The target is a bacterial YgjP-like metallopeptidase domain-containing protein.

Target sequence: MTTALRAKPVPTPLFKRRVDRWATKIGVQPKRVYVQAMRNKWASCSTAGRVYFSADLLSEPASFQDRVIAHELLHLLIPNHGALFKSFMNAYLPQGRAQRRDLACSRPGK

Starting minibinder sequence: MRLTDRMLRKIAHLMATYESPTPLELYYDHGNLKMEARKTKEGYSLIFRRRDPRKGPGAEKEVRARLSPRASEEELLEALRRSLEEVQQ

Here is the predicted structure of the unmutated complex.
């Protein structure tokens, strides 16, 4: 039994277009978007406005990709996970009660 | 994190461009200041509350504003600015 099969990754150019759509929707402009190998993080952002996404993210469901993208891009505007950040996330990505906590709290960067 | 003018501009922008049938609810809660901003079909509701740290619970100043559903992004921003300024006086 193979228990950890991953879906075929979306092509990087398609993923970057998804990031661009989110950036436009949120009203931010990352300096550059990178997709690369990353340990123990789905995404990160540098002080220069460079945004990095784990290559593993491209194999995750689109809904999870959207959450990671919106979450990281929103940090270009709202640096911490307070009430404002959370309410902005809910406005962009409303979720059912059962899943809200798991996704919103999965980011290590405050 | 303090509620800066840059953040007020982004709040106004999100409120003005939000088009979902579900009401929009934005919250801020830091230090002695709270904000609730709501958009429905009937328009906008802004509530700012500030607690005086020298007084006990329940001693909060409250400023409210309501705007037409046709209020512009600029009108929303100005209402946010005025309400924030007033609650901190």
């Amino acid at each position: 039994m193979t228990t950890a099969l991953r879906a075929k990754p979306v092509p990087t150019p398609l993923f970057k277009r998804r990031v661009d759509r989110w950036a436009t929707k949120i009203g931010v402009q990352p300096k550059r978007v990178y997709v690369q190998a990353m340990r123990n993080k789905w995404a990160s952002c540098s002080t220069a406005g460079r945004v990095y996404f784990s290559a593993d993210l491209l194999s995750e469901p689109a809904s999870f990709q959207d959450r990671v993208i919106a979450h990281e891009l929103l940090h270009l505007l709202i640096p911490n996970h307070g009430a404002l950040f959370k309410s902005f996330m809910n406005a962009y990505l409303p979720q059912g009660r059962a899943q809200r906590r798991d996704l919103a709290c999965s980011r290590p960067g405050k | 994190m303090r509620l800066t003018d840059r953040m007020l501009r982004k709040i106004a922008h999100l409120m003005a461009t939000y088009e979902s049938p579900t009401p929009l609810e934005l919250y801020y809660d830091h230090g002695n200041l709270k904000m609730e901003a709501r958009k429905t079909k009937e328009g906008y509701s802004l509530i700012f509350r500030r607690r005086d740290p020298r007084k006990g619970p329940g001693a909060e100043k409250e400023v409210r504003a309501r705007l037409s559903p046709r209020a512009s992004e600029e009108e929303l921003l100005e209402a946010l600015r005025r309400s924030l300024e007033e609650v901190q006086q």

All structures and outcomes here are computed predictions, untested by experiment.

The first design makes the edit H30E in the binder's first strand, where H30 has no lasting contact with the target. The predicted verdict is stabilizing for binding. E30 forms a hydrogen bond with target N80, probably because its carboxylate is a good acceptor for the asparagine's amide hydrogens. This design becomes the incumbent, the best so far and the base for further edits.

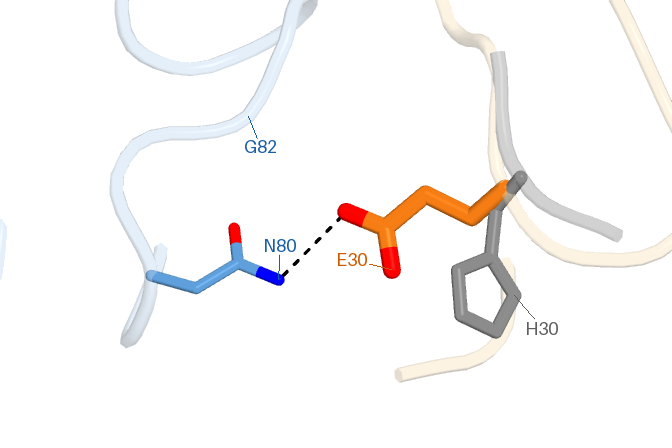
H30E near target N80 and G82, with the old side chain gray, the new one orange and target residues blue. Each close-up shows one of several predicted models, with close polar atoms joined by dashes; the text goes by what most predictions agree on, which may be fewer bonds.

L14M changes a leucine in the binder's first helix that rests against target F88 and Y92. When it is modeled, the complex is destabilized. M14 keeps both partners and adds target A91, while binder R6 loses target L77. Branched leucine may fit this aromatic patch better than flexible methionine. L14 stays.

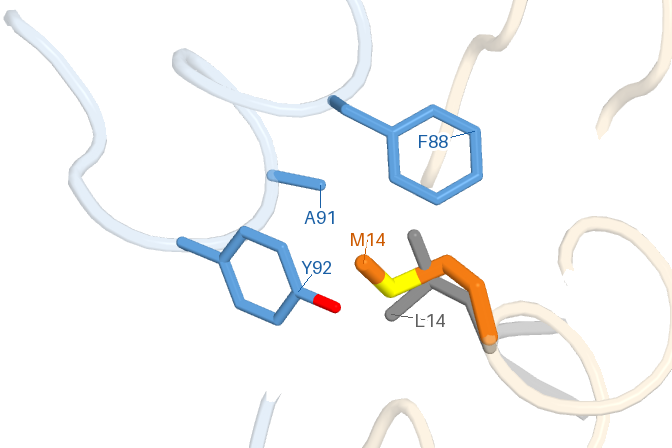
L14M with target F88, A91 and Y92.

R6F replaces an arginine in the same helix that lies against target L77. Following this edit, the binder is predicted to bind much more weakly. F6 still meets L77, but contacts shift elsewhere: binder M7 and Y18 gain target I78 and A91, respectively, while binder M1 loses I78 and N80 and binder K10 loses F88. The ring may reseat the helix unfavorably in these surroundings. The edit is dropped.

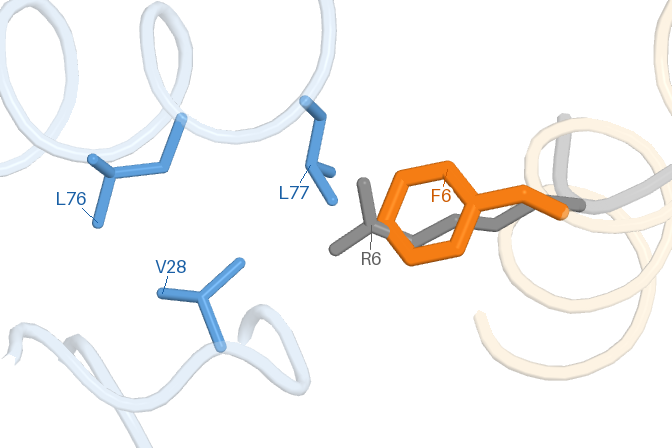
R6F with target V28, L76 and L77.

E30Q alters the glutamate that hydrogen-bonds to target N80. In this variant, predicted recognition of the target is poorer. Q30 only grazes N80, and binder M1 loses touch with it. Glutamine is nearly the same size, so the charged acceptor seems to be what matters. The incumbent keeps E30.

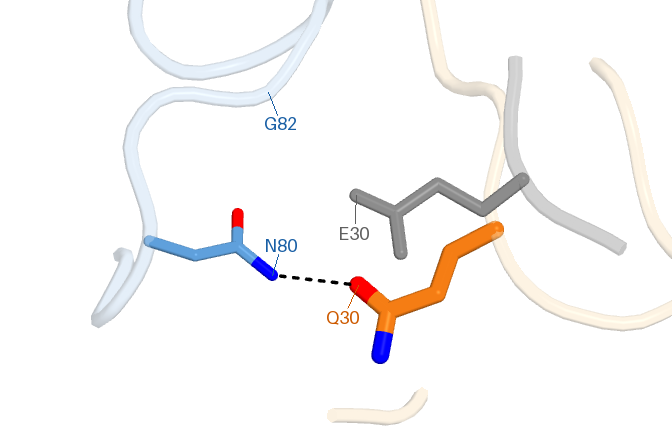
E30Q with target N80 and G82.

The next design combines R6F, L24N and Y28E. Binder R6 touches target L77, while L24 and Y28, on the strand, touch target A91 and L84. Here the prediction is that it binds far worse. The model finds no reliable placement for the binder. Putting polar groups against nonpolar target residues may hurt, but R6F is costly alone, so the strand edits cannot be judged. None is kept.

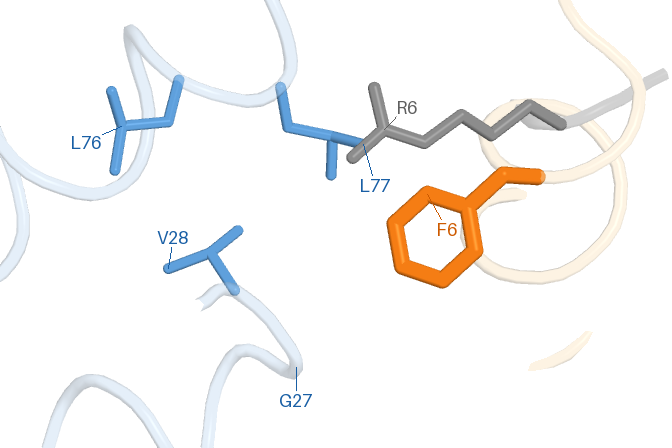
R6F with target G27, V28, L76 and L77.

L26S shrinks a strand leucine that sits against target S87 and F88. The computed binding outlook is strongly negative. No dependable bound arrangement emerges, this time after a single edit. Small, polar serine probably leaves a gap beside F88, which suggests that binder L26 is a hydrophobic anchor. It is retained.

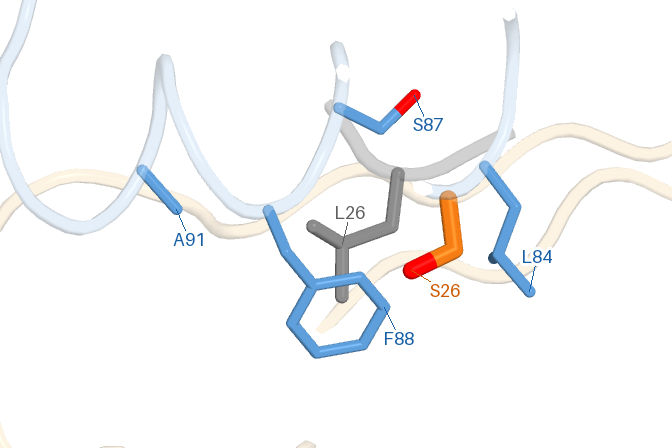
L26S with target L84, S87, F88 and A91.

M1Q edits the binder's N-terminal residue, which lies along target loop residues I78, P79 and N80. The predicted verdict is neutral for binding. Q1 merely brushes N80, so the methionine's contacts appear to contribute little, as is plausible at a chain end. The incumbent is unchanged.

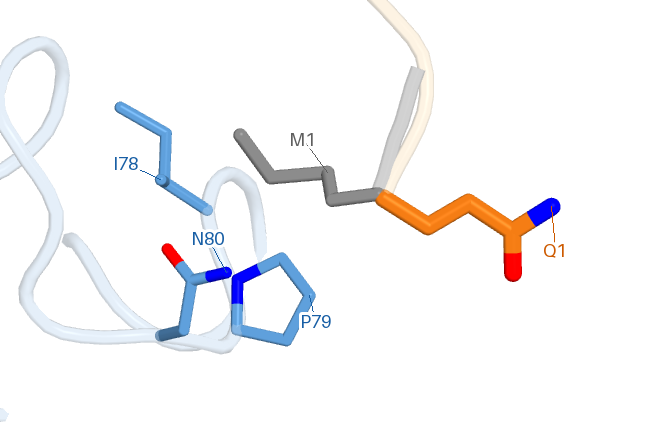
M1Q with target I78, P79 and N80.

R6A, L26S and Y27Q come together. Binder R6 touches target L77, and L26 touches S87 and F88. Binder Y27 uses its backbone to hydrogen-bond with target S87 and the backbone of L84. When the trio is modeled, the complex is greatly destabilized. The binder's position is again uncertain. L26S alone could account for this, so little is learned about the other edits, and all are discarded.

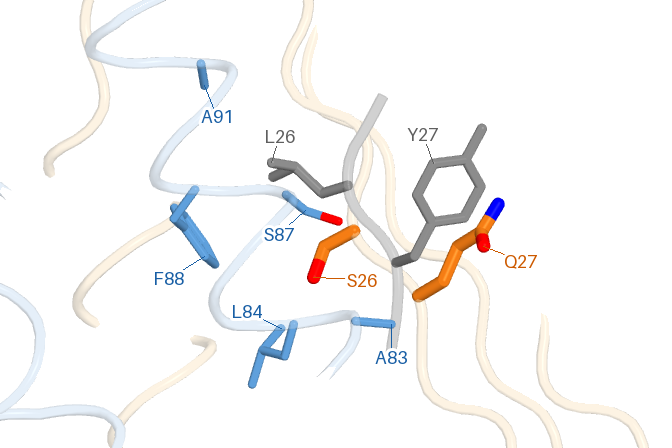
Y27Q and L26S with target A83, L84, S87, F88 and A91.

Another design joins R6F, M7I and Y18I. Binder R6 and M7 touch target L77 and L84, respectively, and Y18, in a loop, skims target A91. Following these edits, predicted binding is about as strong as before. F6 and I7 both meet L77, I18 settles against A91, and binder M1 loses target N80. Either isoleucine, or both, may offset the cost of R6F, so that cost evidently depends on context. The incumbent stands.

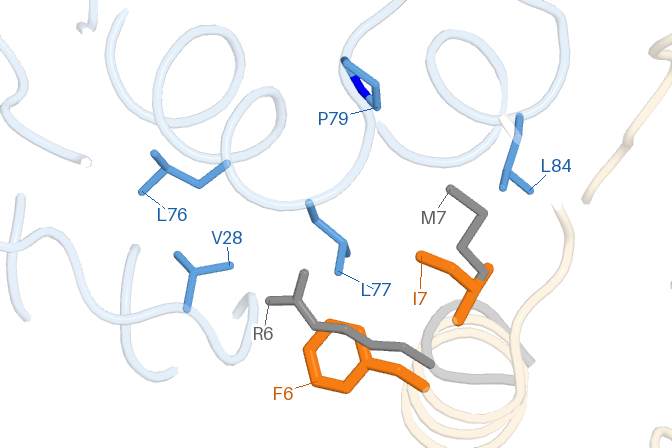
R6F and M7I with target V28, L76, L77, P79 and L84.

Y18F removes the hydroxyl from the loop tyrosine that skims target A91. In this variant, predicted recognition is intact. F18 sits more fully against A91, but an alanine offers little surface to bury, which may be why nothing is gained. Y18 remains.

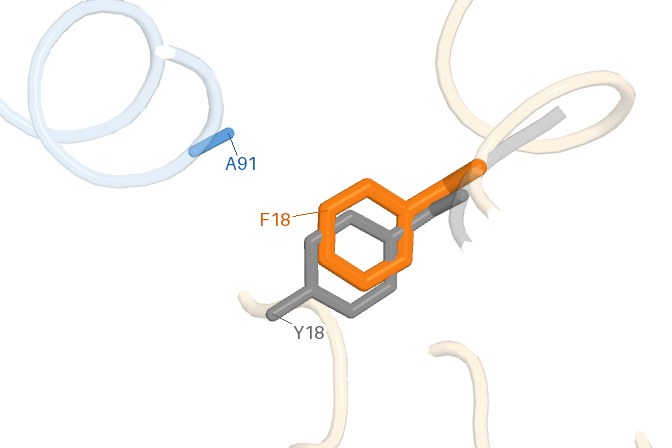
Y18F with target A91.

E30K reverses the charge of the binder's hydrogen-bond partner for target N80. This design is expected to bind worse. K30 finds no stable contact, and binder M1 loses N80 too. Lysine cannot accept a hydrogen bond, and with histidine and glutamine also trailing glutamate, the site appears to prefer a carboxylate. E30 is kept.

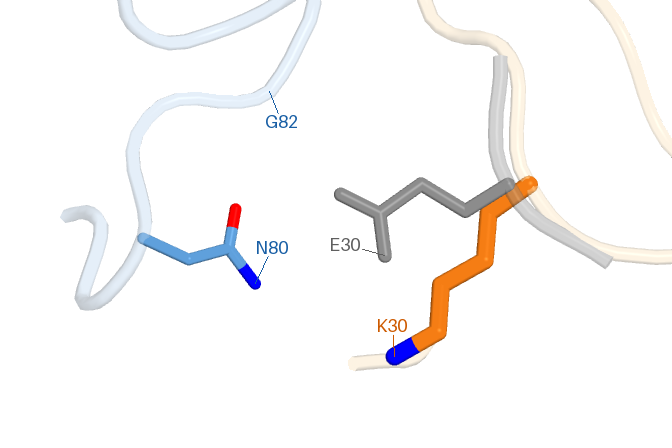
E30K with target N80 and G82.

K10N, I11L and L24Y are tried together. Binder K10 hydrogen-bonds to the backbone of target G27 and touches G27, L77 and F88. Binder I11 touches target L84 and F88, and L24 touches A91. The computed outlook is strongly negative. N10 bonds to the target's I26 backbone instead and keeps L77, L11 keeps only F88, and Y24 stays on A91. Binder M7 gains target L77, and Y18 gains contact and a backbone hydrogen bond with target Y92. Thinner coverage of L84 and F88 may outweigh these gains, though no single edit can be blamed. The set is rejected.

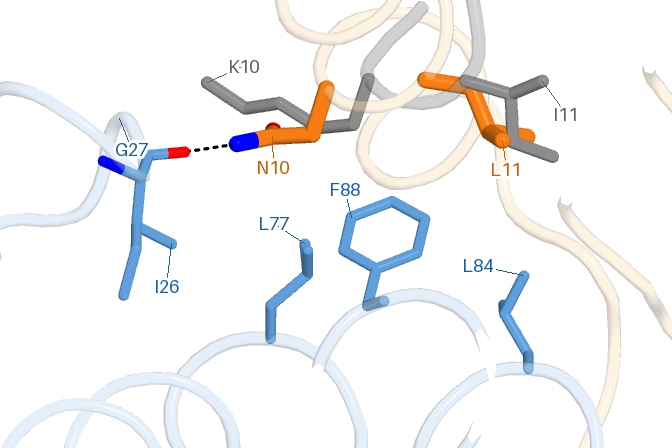
K10N and I11L with target I26, G27, L77, L84 and F88.

D29V replaces a strand aspartate that is only lightly in touch with target A83. The predicted verdict is destabilizing for binding. V29 is just as distant, but neighboring E30 loses its hydrogen bond to target N80, and binder R6 loses L77. New contacts from binder M7 to target I78 and Y18 to A91 do not make up for it. The harm is probably indirect, through a shift in the strand. D29 stays.

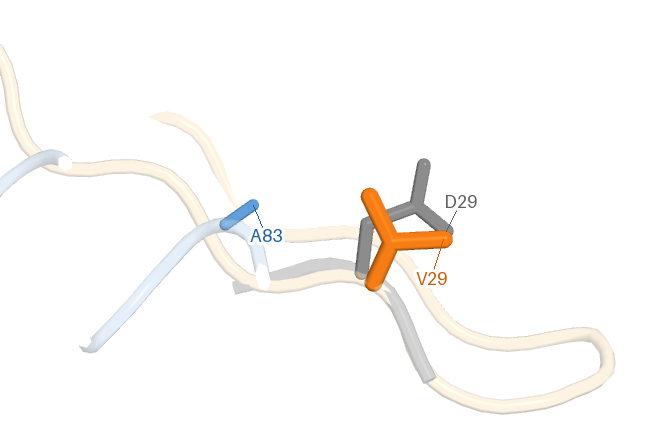
D29V with target A83.

The following design carries M7Y, Y18F and E25T. Binder M7 lies against target L84, while Y18 and E25 just reach target A91 and S87. When it is modeled, the complex is severely destabilized. The binder cannot be placed with any certainty. Y18F is harmless alone, so crowding by the bulky Y7 is one possible cause, although E25T is not excluded. The incumbent holds.

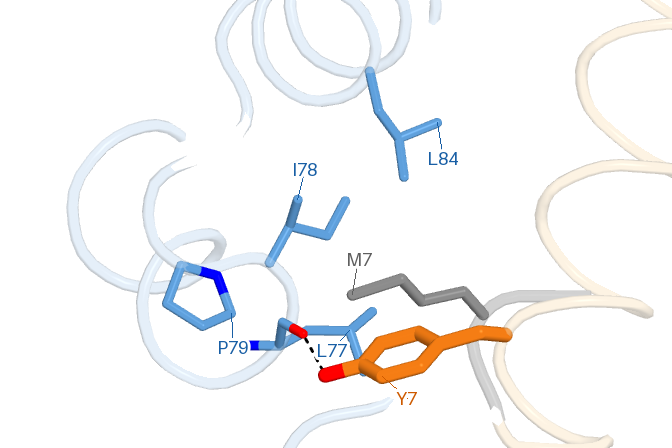
M7Y with target L77, I78, P79 and L84.

K10A, H13L and Y27K are made together. Binder K10 has its hydrogen bond to target G27 and its contacts with G27, L77 and F88. Binder H13, on the helix, has no regular partner, and Y27 bonds through its backbone to target L84 and S87. Following these edits, the binder is predicted to bind more strongly. A10 gives up G27 but keeps L77 and F88, L13 lightly meets target T24 through G27, and K27 preserves the backbone bonds. Binder M7 gains L77, while L24 loses A91. A smaller residue at position 10 may let the helix sit more snugly, but the credit belongs to the set. This is the new incumbent.

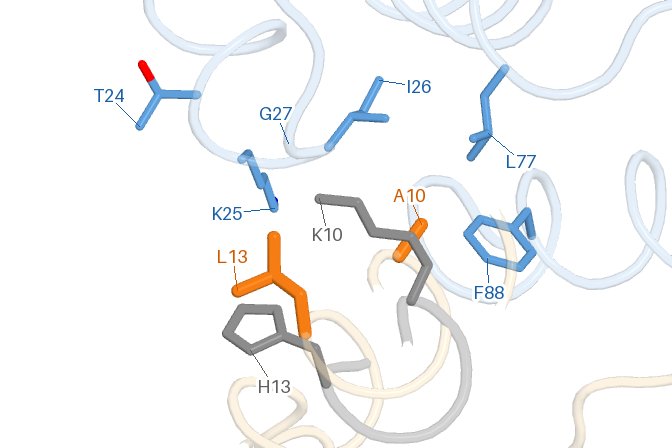
K10A and H13L with target T24, K25, I26, G27, L77 and F88.

E25M changes a strand glutamate that only grazes target S87. In this variant, predicted recognition is essentially unchanged. M25 comes no closer, so the added hydrophobicity probably has nothing to cover. The edit is not adopted.

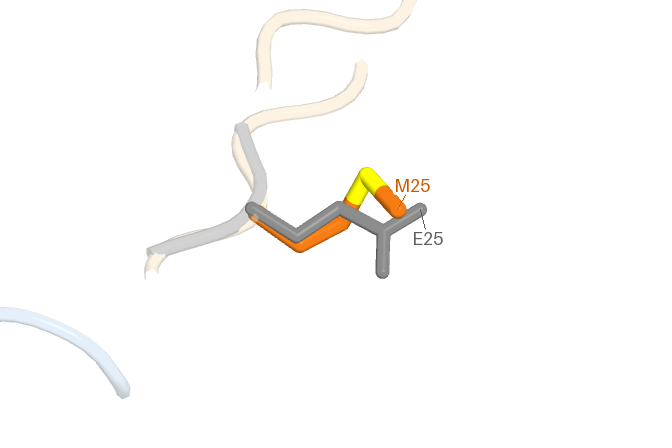
E25M, with no target residue near enough to be drawn.

The best design overall carries K10A, H13L, Y27K and H30E, and is predicted to bind far better than the starting binder.

Final sequence: MRLTDRMLRAIALLMATYESPTPLELKYDEGNLKMEARKTKEGYSLIFRRRDPRKGPGAEKEVRARLSPRASEEELLEALRRSLEEVQQ

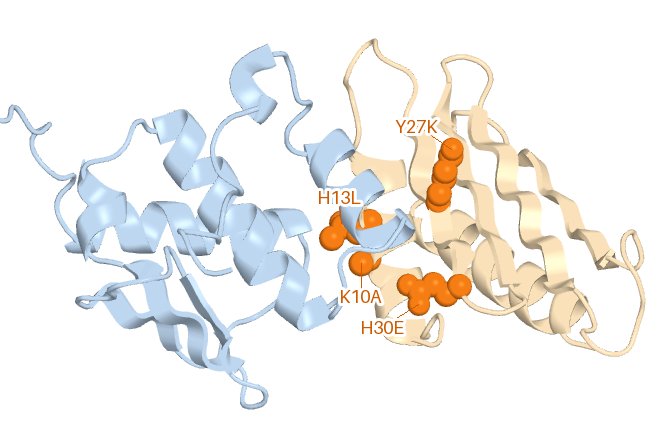
The whole final complex, with the target pale blue, the binder pale orange and side chains that differ from the start as orange spheres.

The predictions favor a binder that covers target L77, L84, F88, A91 and Y92 with well-fitted, mostly nonpolar side chains. Binder M7, A10, I11 and L14 supply these from the helix, with R6 touching target L77 and hydrogen-bonding to the L76 backbone. From the strand, Y28 covers target L84, and L26, the most clearly supported anchor, meets S87 and F88. Leucine is preferred to methionine at binder position 14.

On the polar side, the predictions favor glutamate at binder position 30 for target N80, with D29 kept beside it. Position 27 bonds to target L84 and S87 through its backbone, which works with either tyrosine or lysine. Binder positions 1, 18 and 25 tolerate the single edits tried but gain nothing from them.

The predictions argue against a small polar residue at binder position 26, glutamine or lysine at 30, valine at 29, and phenylalanine at 6 on its own. They also caution against judging an edit by its added contacts, since several designs gain some and are still predicted to bind more weakly.